Engineer: Which surface of the target does the binder cover?

Analyst: A patch of strands, loops and short helical stretches on a cupin domain-containing protein from Bradyrhizobium. Every structure and change in binding described here is a prediction, with no measurement behind it.

Engineer: The target sequence is MIDQEIVDSQIKADRFPFPSEGEITLAVRNANYTLGPVMLHLTMKPGAIIPSHLHKNVAEVLYIIDGDFINEGKQYRAGTTLHIKAGMPHGPHSTQDGCKLLVLWTERTSHEAADLDDFIVATKTVA

The starting minibinder is MEEKWLSEKKMSLEEIKKEIKRVIDEDKNNPGNALFFIGHYVKRYAKQNGASIEEFEKILKFVKEAASTQDIEYMKKALKEVEKIE

A model of the two together, with the target as the first chain:
Amino acid sequence: MIDQEIVDSQIKADRFPFPSEGEITLAVRNANYTLGPVMLHLTMKPGAIIPSHLHKNVAEVLYIIDGDFINEGKQYRAGTTLHIKAGMPHGPHSTQDGCKLLVLWTERTSHEAADLDDFIVATKTVA
Amino acid sequence: MEEKWLSEKKMSLEEIKKEIKRVIDEDKNNPGNALFFIGHYVKRYAKQNGASIEEFEKILKFVKEAASTQDIEYMKKALKEVEKIE
Repeated sequence: MIDQEIVDSQIKADRFPFPSEGEITLAVRNANYTLGPVMLHLTMKPGAIIPSHLHKNVAEVLYIIDGDFINEGKQYRAGTTLHIKAGMPHGPHSTQDGCKLLVLWTERTSHEAADLDDFIVATKTVA
Repeated sequence: MEEKWLSEKKMSLEEIKKEIKRVIDEDKNNPGNALFFIGHYVKRYAKQNGASIEEFEKILKFVKEAASTQDIEYMKKALKEVEKIE
């Protein structure tokens, strides 16, 4: 066992495992994420959609690396950061030309491996 | 919650075995990524087939151990456990 975990820069992304439309891939960038925040690299191909949803157990930070990111009907450019509190519905997310995001799941209420069911499709309340 | 899209992709033991083999052969440098997706696949299979979580406890333990220790030998053990399921 070495005292340092080094994850090389080659991204081995796989299919986004949560409800979605289009081509969306996700790569987990911190090899031992059960000990701290989860860092993810998200790629959405043109026309991809992530429905409105919430996470019960994490706050979420989205940083737009590249492309166009449409959140709740508003377009955001690269360099924009979105902070989302745990339990707050957000989205839908979409892209016209494709986008890449860094995603951090923080303020986790459980130290278990990433909660495999912590993606709950939800619409924003009107009231 | 029950959503239409969750039932659109059927997960099979063969697909789980294929992914574990792919991680062992090709994805040694990204064990956290492998844990995340294999964990999802196993859980999805169990839910779709009404299987007891106990039938998959050993698989989930080995996948978690592979991530916690960064030791691919635990992935090989997970593969052997999946192969025991008919």

The best design so far serves as each round's template. What do binder mutations E26Y and F37M do?

Analyst: They sit in helices 1 and 2, with unknown contacts because the start has no reliable pose. The variant scores below the start and is equally hard to place, leaving no structural explanation.

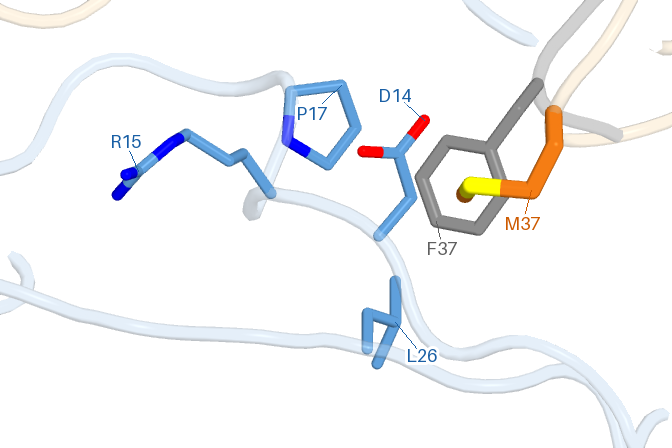
F37M near target D14, R15, P17 and L26, with the old side chain gray, the new one orange and target residues blue. These views use one predicted model apiece and draw its polar contacts as dashes; the description keeps to bonds found in a majority of the models.

Engineer: And K4H, H40A and K43G?

Analyst: K4 is in a loop and the others in helix 2, their contacts also unknown. This combination scores above the start and becomes the template. A pose emerges with A40 against target A114 and L116, while H4 and G43 make no lasting contact. Smaller side chains may let helix 2 approach, though no single mutation can be credited.

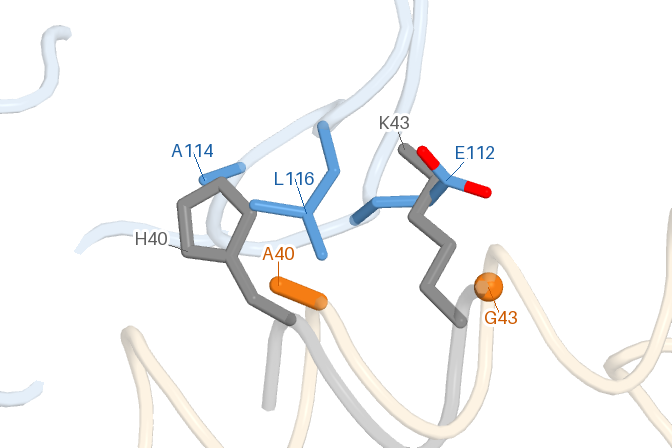
H40A and K43G near target E112, A114 and L116, with the old binder overlaid on the new pose.

Engineer: What about G39R, A40H and A67K?

Analyst: G39 grazes target A113, A40 rests on target A114 and L116, and A67 in helix 3 meets target A31. The set is predicted to destabilize the complex greatly, and the pose becomes uncertain. All three add bulk where room may be scarce.

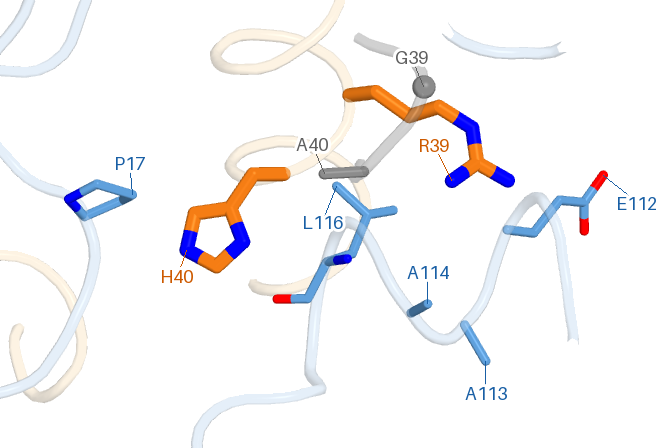
A40H and G39R beside target P17, A113, A114 and L116.

Engineer: How do E19W and K47H fare?

Analyst: Both replace salt bridges, from E19 to target R15 and from K47 to target D115 and D117. The variant scores about level with the template, which stays. W19 lies against target D14, H47 has no steady partner, and the pose shifts. New packing, including binder W5 on target P51, may offset the lost bridges.

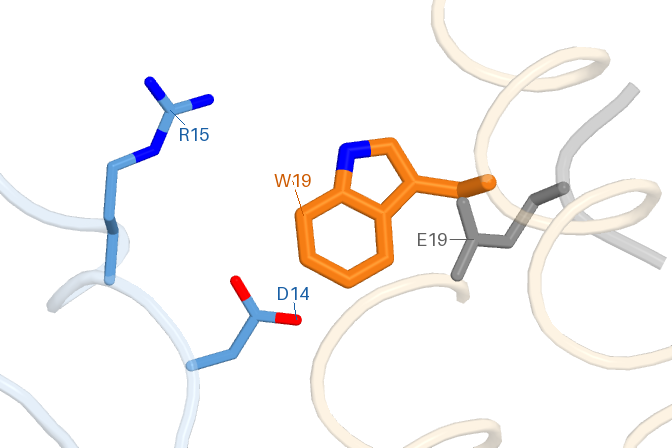
E19W beside target D14 and R15.

Engineer: Then L6W, E26Y and A40Y?

Analyst: Loop residue L6 contacts target P17 and L116, E26 brushes target K12, and A40 sits against target A114 and L116. The result scores below the template, with no dependable pose. The large rings may crowd the interface, particularly around target L116.

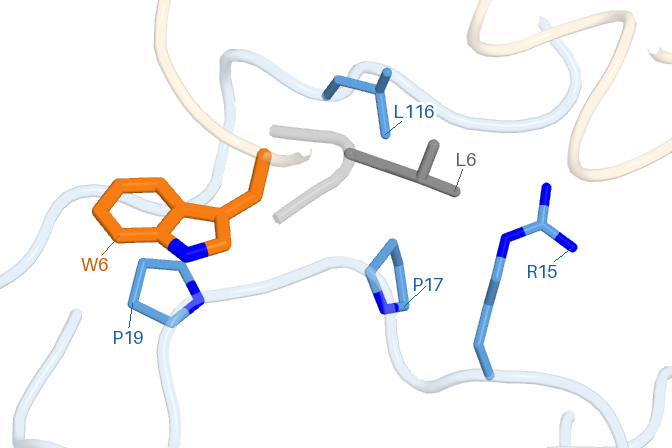
L6W near target R15, P17, P19 and L116, with the variant overlaid on the earlier pose.

Engineer: What happens with L35I and R44Y?

Analyst: In helix 2, L35 skims target A31, N32, Y33 and A113, while R44 lies on target L116 and forms a salt bridge with target D117. The pair scores far below the template and cannot be placed reliably. Tyrosine cannot keep that bridge, and branched isoleucine may suit the helix less well.

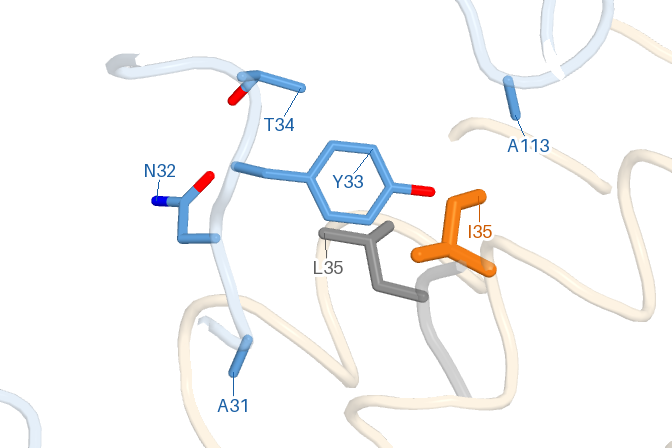
L35I beside target A31, N32, Y33, T34 and A113.

Engineer: And E8Q, F37Y and R44F?

Analyst: E8 has no steady contact, F37 covers target D14, R15, P17 and L26, and R44 pairs with target D117. A large destabilization is predicted, with no clear pose. Losing the arginine's charge is again a suspect, but the added hydroxyl at 37 could also matter.

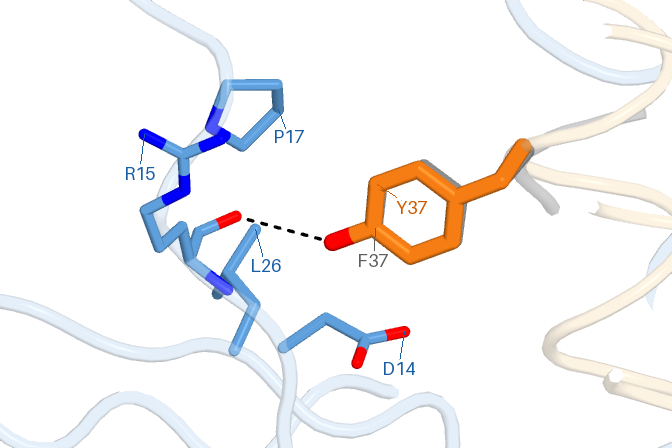
F37Y among target D14, R15, P17 and L26.

Engineer: What of W5D, E19D and G32L?

Analyst: W5 lightly touches target F16, E19 bridges to target R15, and G32 in helix 2 just reaches target V28 and A31. This scores far below the template, its pose unresolved. Leucine may not fit where glycine did, and the shorter aspartate at 19 may miss its partner.

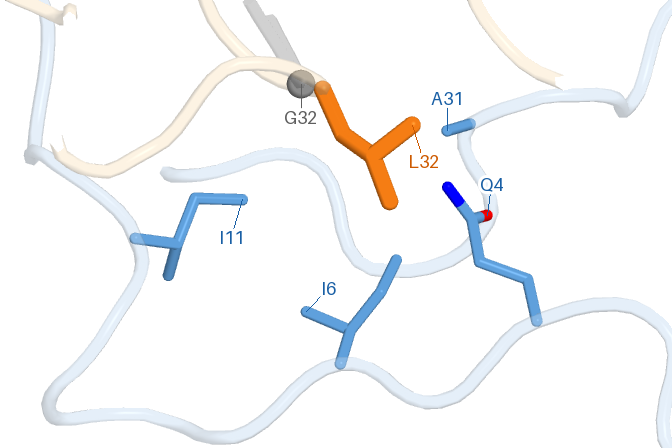
G32L near target Q4, I6, I11 and A31, with the variant overlaid on the earlier pose.

Engineer: How about R44Y, I53Y and A67V?

Analyst: R44 contacts target L116 and D117, loop residue I53 has no regular partner, and A67 meets target A31. These are predicted to destabilize the complex strongly, leaving no trustworthy pose. The repeated losses with an aromatic at 44 suggest arginine matters there, although it never changes alone.

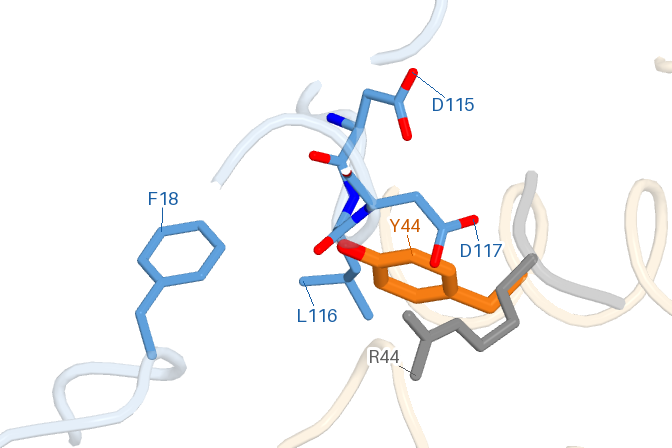
R44Y near target F18, D115, L116 and D117, with the variant overlaid on the earlier pose.

Engineer: And E26R, K64N and S68V?

Analyst: E26 brushes target K12. In helix 3, K64 packs and hydrogen-bonds with target T34, and S68 grazes target A31 and N32. The variant scores below the template and lacks a settled pose. Arginine may repel target K12, and asparagine may be too short for target T34.

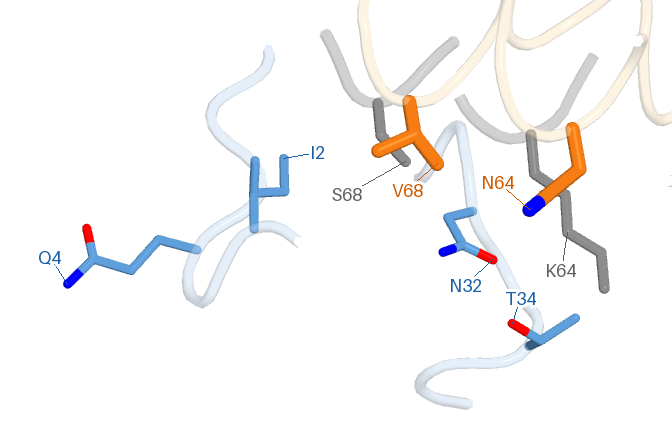
K64N and S68V near target I2, Q4, N32 and T34.

Engineer: What do E19D, F36I and A40M do?

Analyst: E19 pairs with target R15, and A40 meets target A114 and L116. F36 nestles among target P17, L26, V28, V38, L40, W105 and A114. The trio scores far below the template, without a reliable pose. Isoleucine probably cannot fill that hydrophobic pocket as the ring does, though the other mutations may contribute.

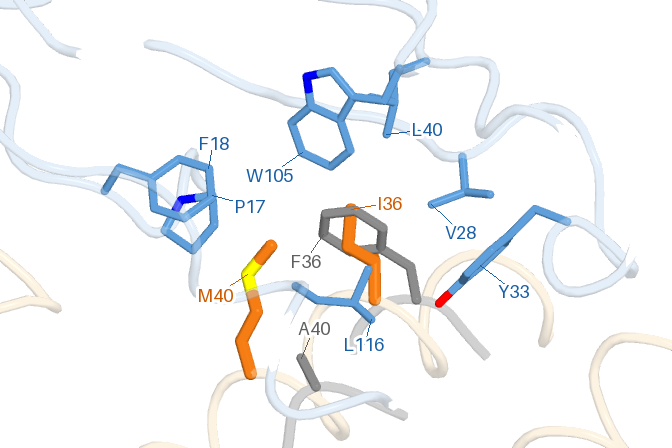
F36I and A40M among target P17, F18, V28, Y33, L40, W105 and L116.

Engineer: Then G32W, F36V and G39V?

Analyst: F36 occupies that pocket, with G32 close to target V28 and A31 and G39 close to target A113. The predicted destabilization is large, and no firm pose remains. Shrinking the central side chain while enlarging its neighbors plausibly spoils the fit of helix 2.

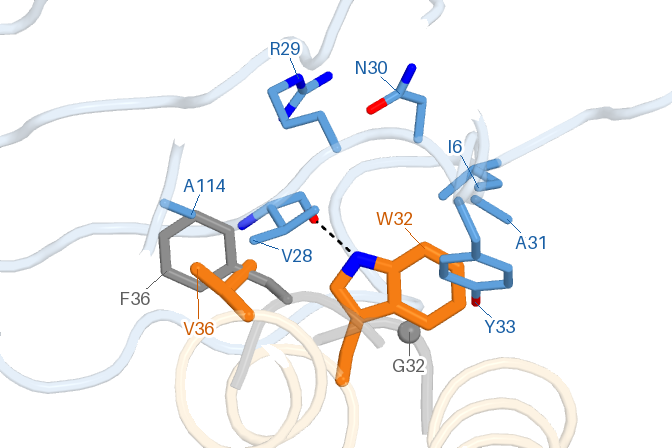
F36V and G32W near target I6, V28, A31, Y33 and A114.

Engineer: What about F37N and T69H?

Analyst: F37 covers target D14, R15, P17 and L26, while T69 in helix 3 has no steady contact. The pair is predicted to stabilize the complex and becomes the template. N37 hydrogen-bonds to the backbone of target R15 and still meets P17, while H69 finds no lasting partner. The pose shifts, bringing binder F36 onto target L116 and binder Y41 onto target P17, but breaking E19's salt bridge. Either the new bond or the repacking could explain the gain.

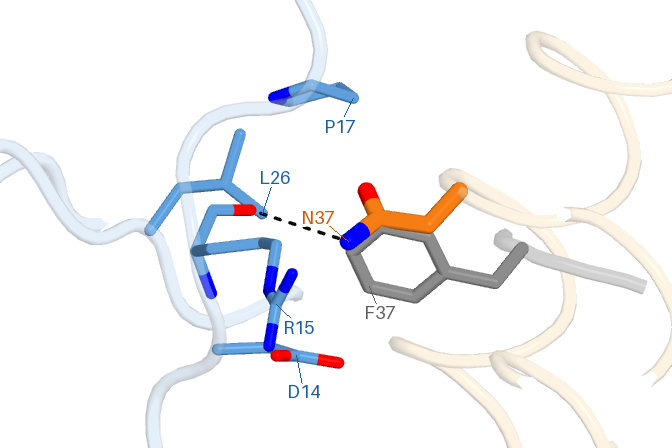
F37N beside target D14, R15, P17 and L26.

Engineer: And H4K, N37F and G43K?

Analyst: H4 has no stable contact, N37 bonds to the backbone of target R15, and G43 grazes target A114 and D117. Restoring these starting residues scores far below the template. K4 lands near the like-charged target R15, F37 trades the bond for packing on target D14 and L26, and K43 skims target S110 and A113 to D115. The pose moves and binder F36 leaves target P17 and F18, so repulsion and poorer packing may share the blame.

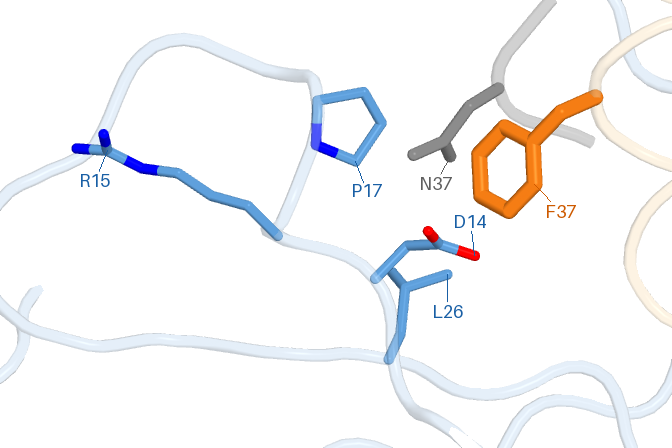
N37F near target D14, R15, P17 and L26.

Engineer: How do E19D, N37Y and A40G fare?

Analyst: E19 now lies near the like-charged target D14, N37 contacts target R15 and P17, and A40 rests on target F18 and D117. The variant scores below the template. D19 loses contact and Y37 bonds to the backbone of target D14 and R15, but G40 only skims the surface. Binder R44 and K47 also lose contacts with target D117, so alanine's methyl may help seat this end of the helix.

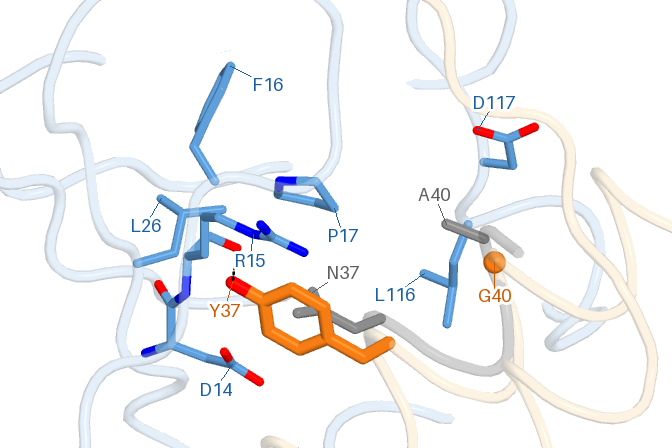
N37Y and A40G near target D14, R15, P17, L116 and D117.

Engineer: What happens with N33Q and N37F?

Analyst: N33 in helix 2 packs against target D14, L26 and V28, bonding to the backbone of the latter two. N37 bonds to that of target R15. The pair scores far below the template. Q33 bonds to target D14 and the backbone of K12 and V28, while F37 covers target D14, P17 and L26. Binder F36 and Y41 lose target P17, which may contribute to the drop.

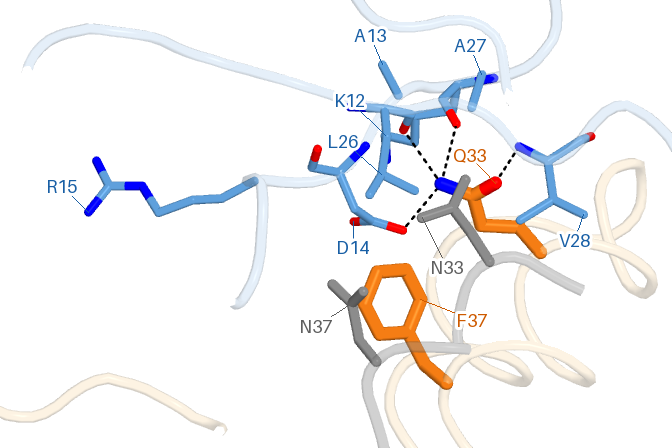
N33Q and N37F near target K12, D14, R15, L26 and V28.

Engineer: And D27N together with N33Q and N37F?

Analyst: Loop residue D27 sits near the like-charged target D14, and the two asparagines make the backbone bonds just described. This scores far above the template and replaces it. N27 has no steady contact, Q33 bonds to the backbone of target K12 and V28, and F37 covers target D14, P17 and L26. Binder S7 and E8 gain contacts with target F18 and P19, respectively.

Only D27N separates this variant from the previous one, so it accounts for the reversal in this background. Relieving repulsion with target D14 is a likely reason, though binder E26 now lies near that residue.

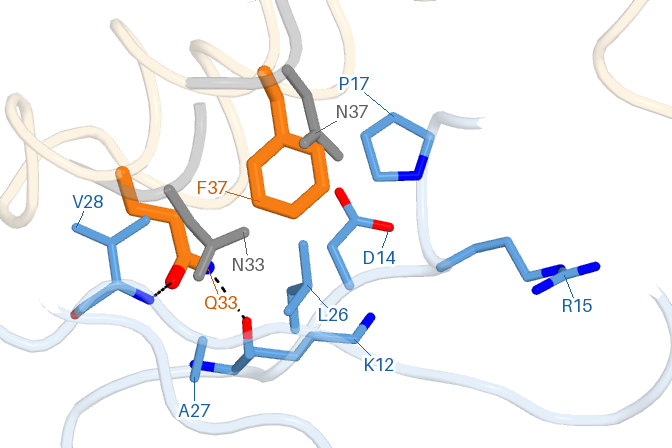
N33Q and N37F among target K12, D14, P17, L26 and V28.

Engineer: What of W5F, E26Q and L35F?

Analyst: W5 now spans target P19, S20, E21, I49 and P51. E26 forms a salt bridge with target K12 while lying near D14, and L35 contacts target Y33. The set is predicted to destabilize the complex greatly. F5 keeps only target P51 and Q26 loses the bridge. F35 extends to target T34, A113 and L116, apparently without compensating.

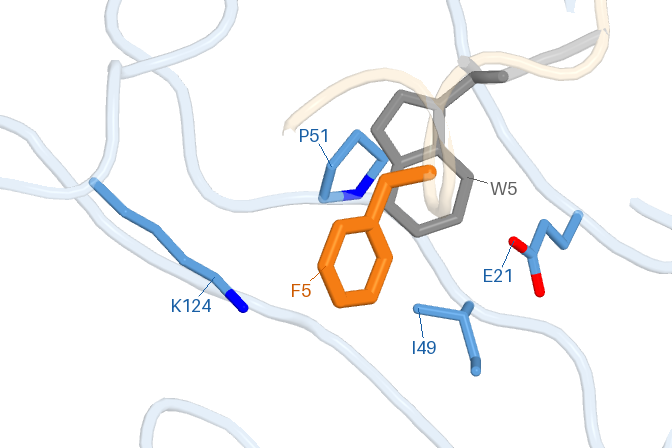
W5F near target E21, I49 and P51, with the old binder overlaid on the new pose.

Engineer: And Q33N, A40H and Q70G?

Analyst: Q33 bonds to the backbone of target K12 and V28, A40 meets target P17 and F18, and loop residue Q70 brushes target Q4 and A31. The variant scores far below the template. N33 keeps the same bonds, G70 loses contact, and H40 adds bonds to target D117 and the backbone of P17. However, binder S7, Y41 and R44 each lose a contact, suggesting that histidine's bulk disturbs the surrounding packing.

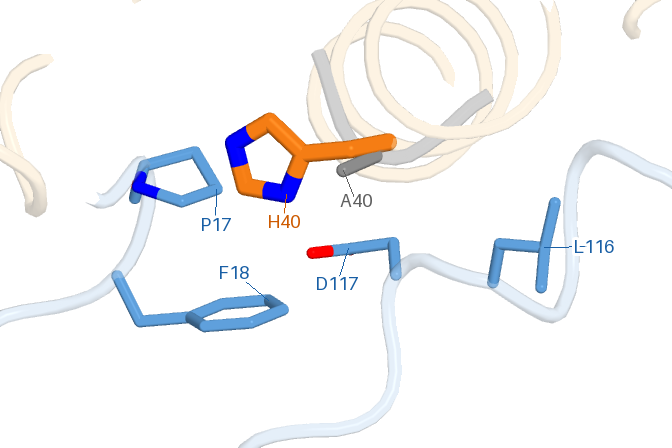
A40H among target P17, F18, L116 and D117.

Engineer: Which design comes out best overall?

Analyst: The one from round 17, which scores far above the start and has a confidently predicted interface. It carries K4H, D27N, N33Q, H40A, K43G and T69H, with F37 restored.

Its sequence is MEEHWLSEKKMSLEEIKKEIKRVIDENKNNPGQALFFIGAYVGRYAKQNGASIEEFEKILKFVKEAASHQDIEYMKKALKEVEKIE

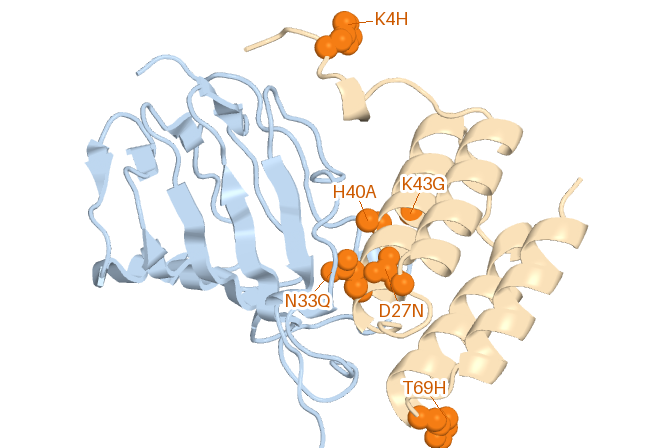
The whole final complex, with the target pale blue, the binder pale orange and side chains that differ from the start as orange spheres.

Engineer: So what does this target want from a binder?

Analyst: The predictions favor a closely fitting helix 2, with F36 in the hydrophobic pocket of target F18, L26, V28, V38, L40, W105 and L116. Around it they favor small residues at binder positions 32, 39, 40 and 43, with alanine at 40, and an amide at 33 to bond with the target backbone. Position 37 accepts phenylalanine or asparagine, depending on context.

At the edges, they favor binder W5 spread between target P19 and P51, and K64 against target T34. Charges pair up: binder R44 and K47 with target D117, binder R22 with target D14, and binder E26 with target K12.

They disfavor a smaller side chain at 36, bulk at 40, an aromatic at 44 and, alongside Q33 and F37, aspartate at 27. Most of these preferences are inferred from mutations made together, and whether any design really binds is unknown.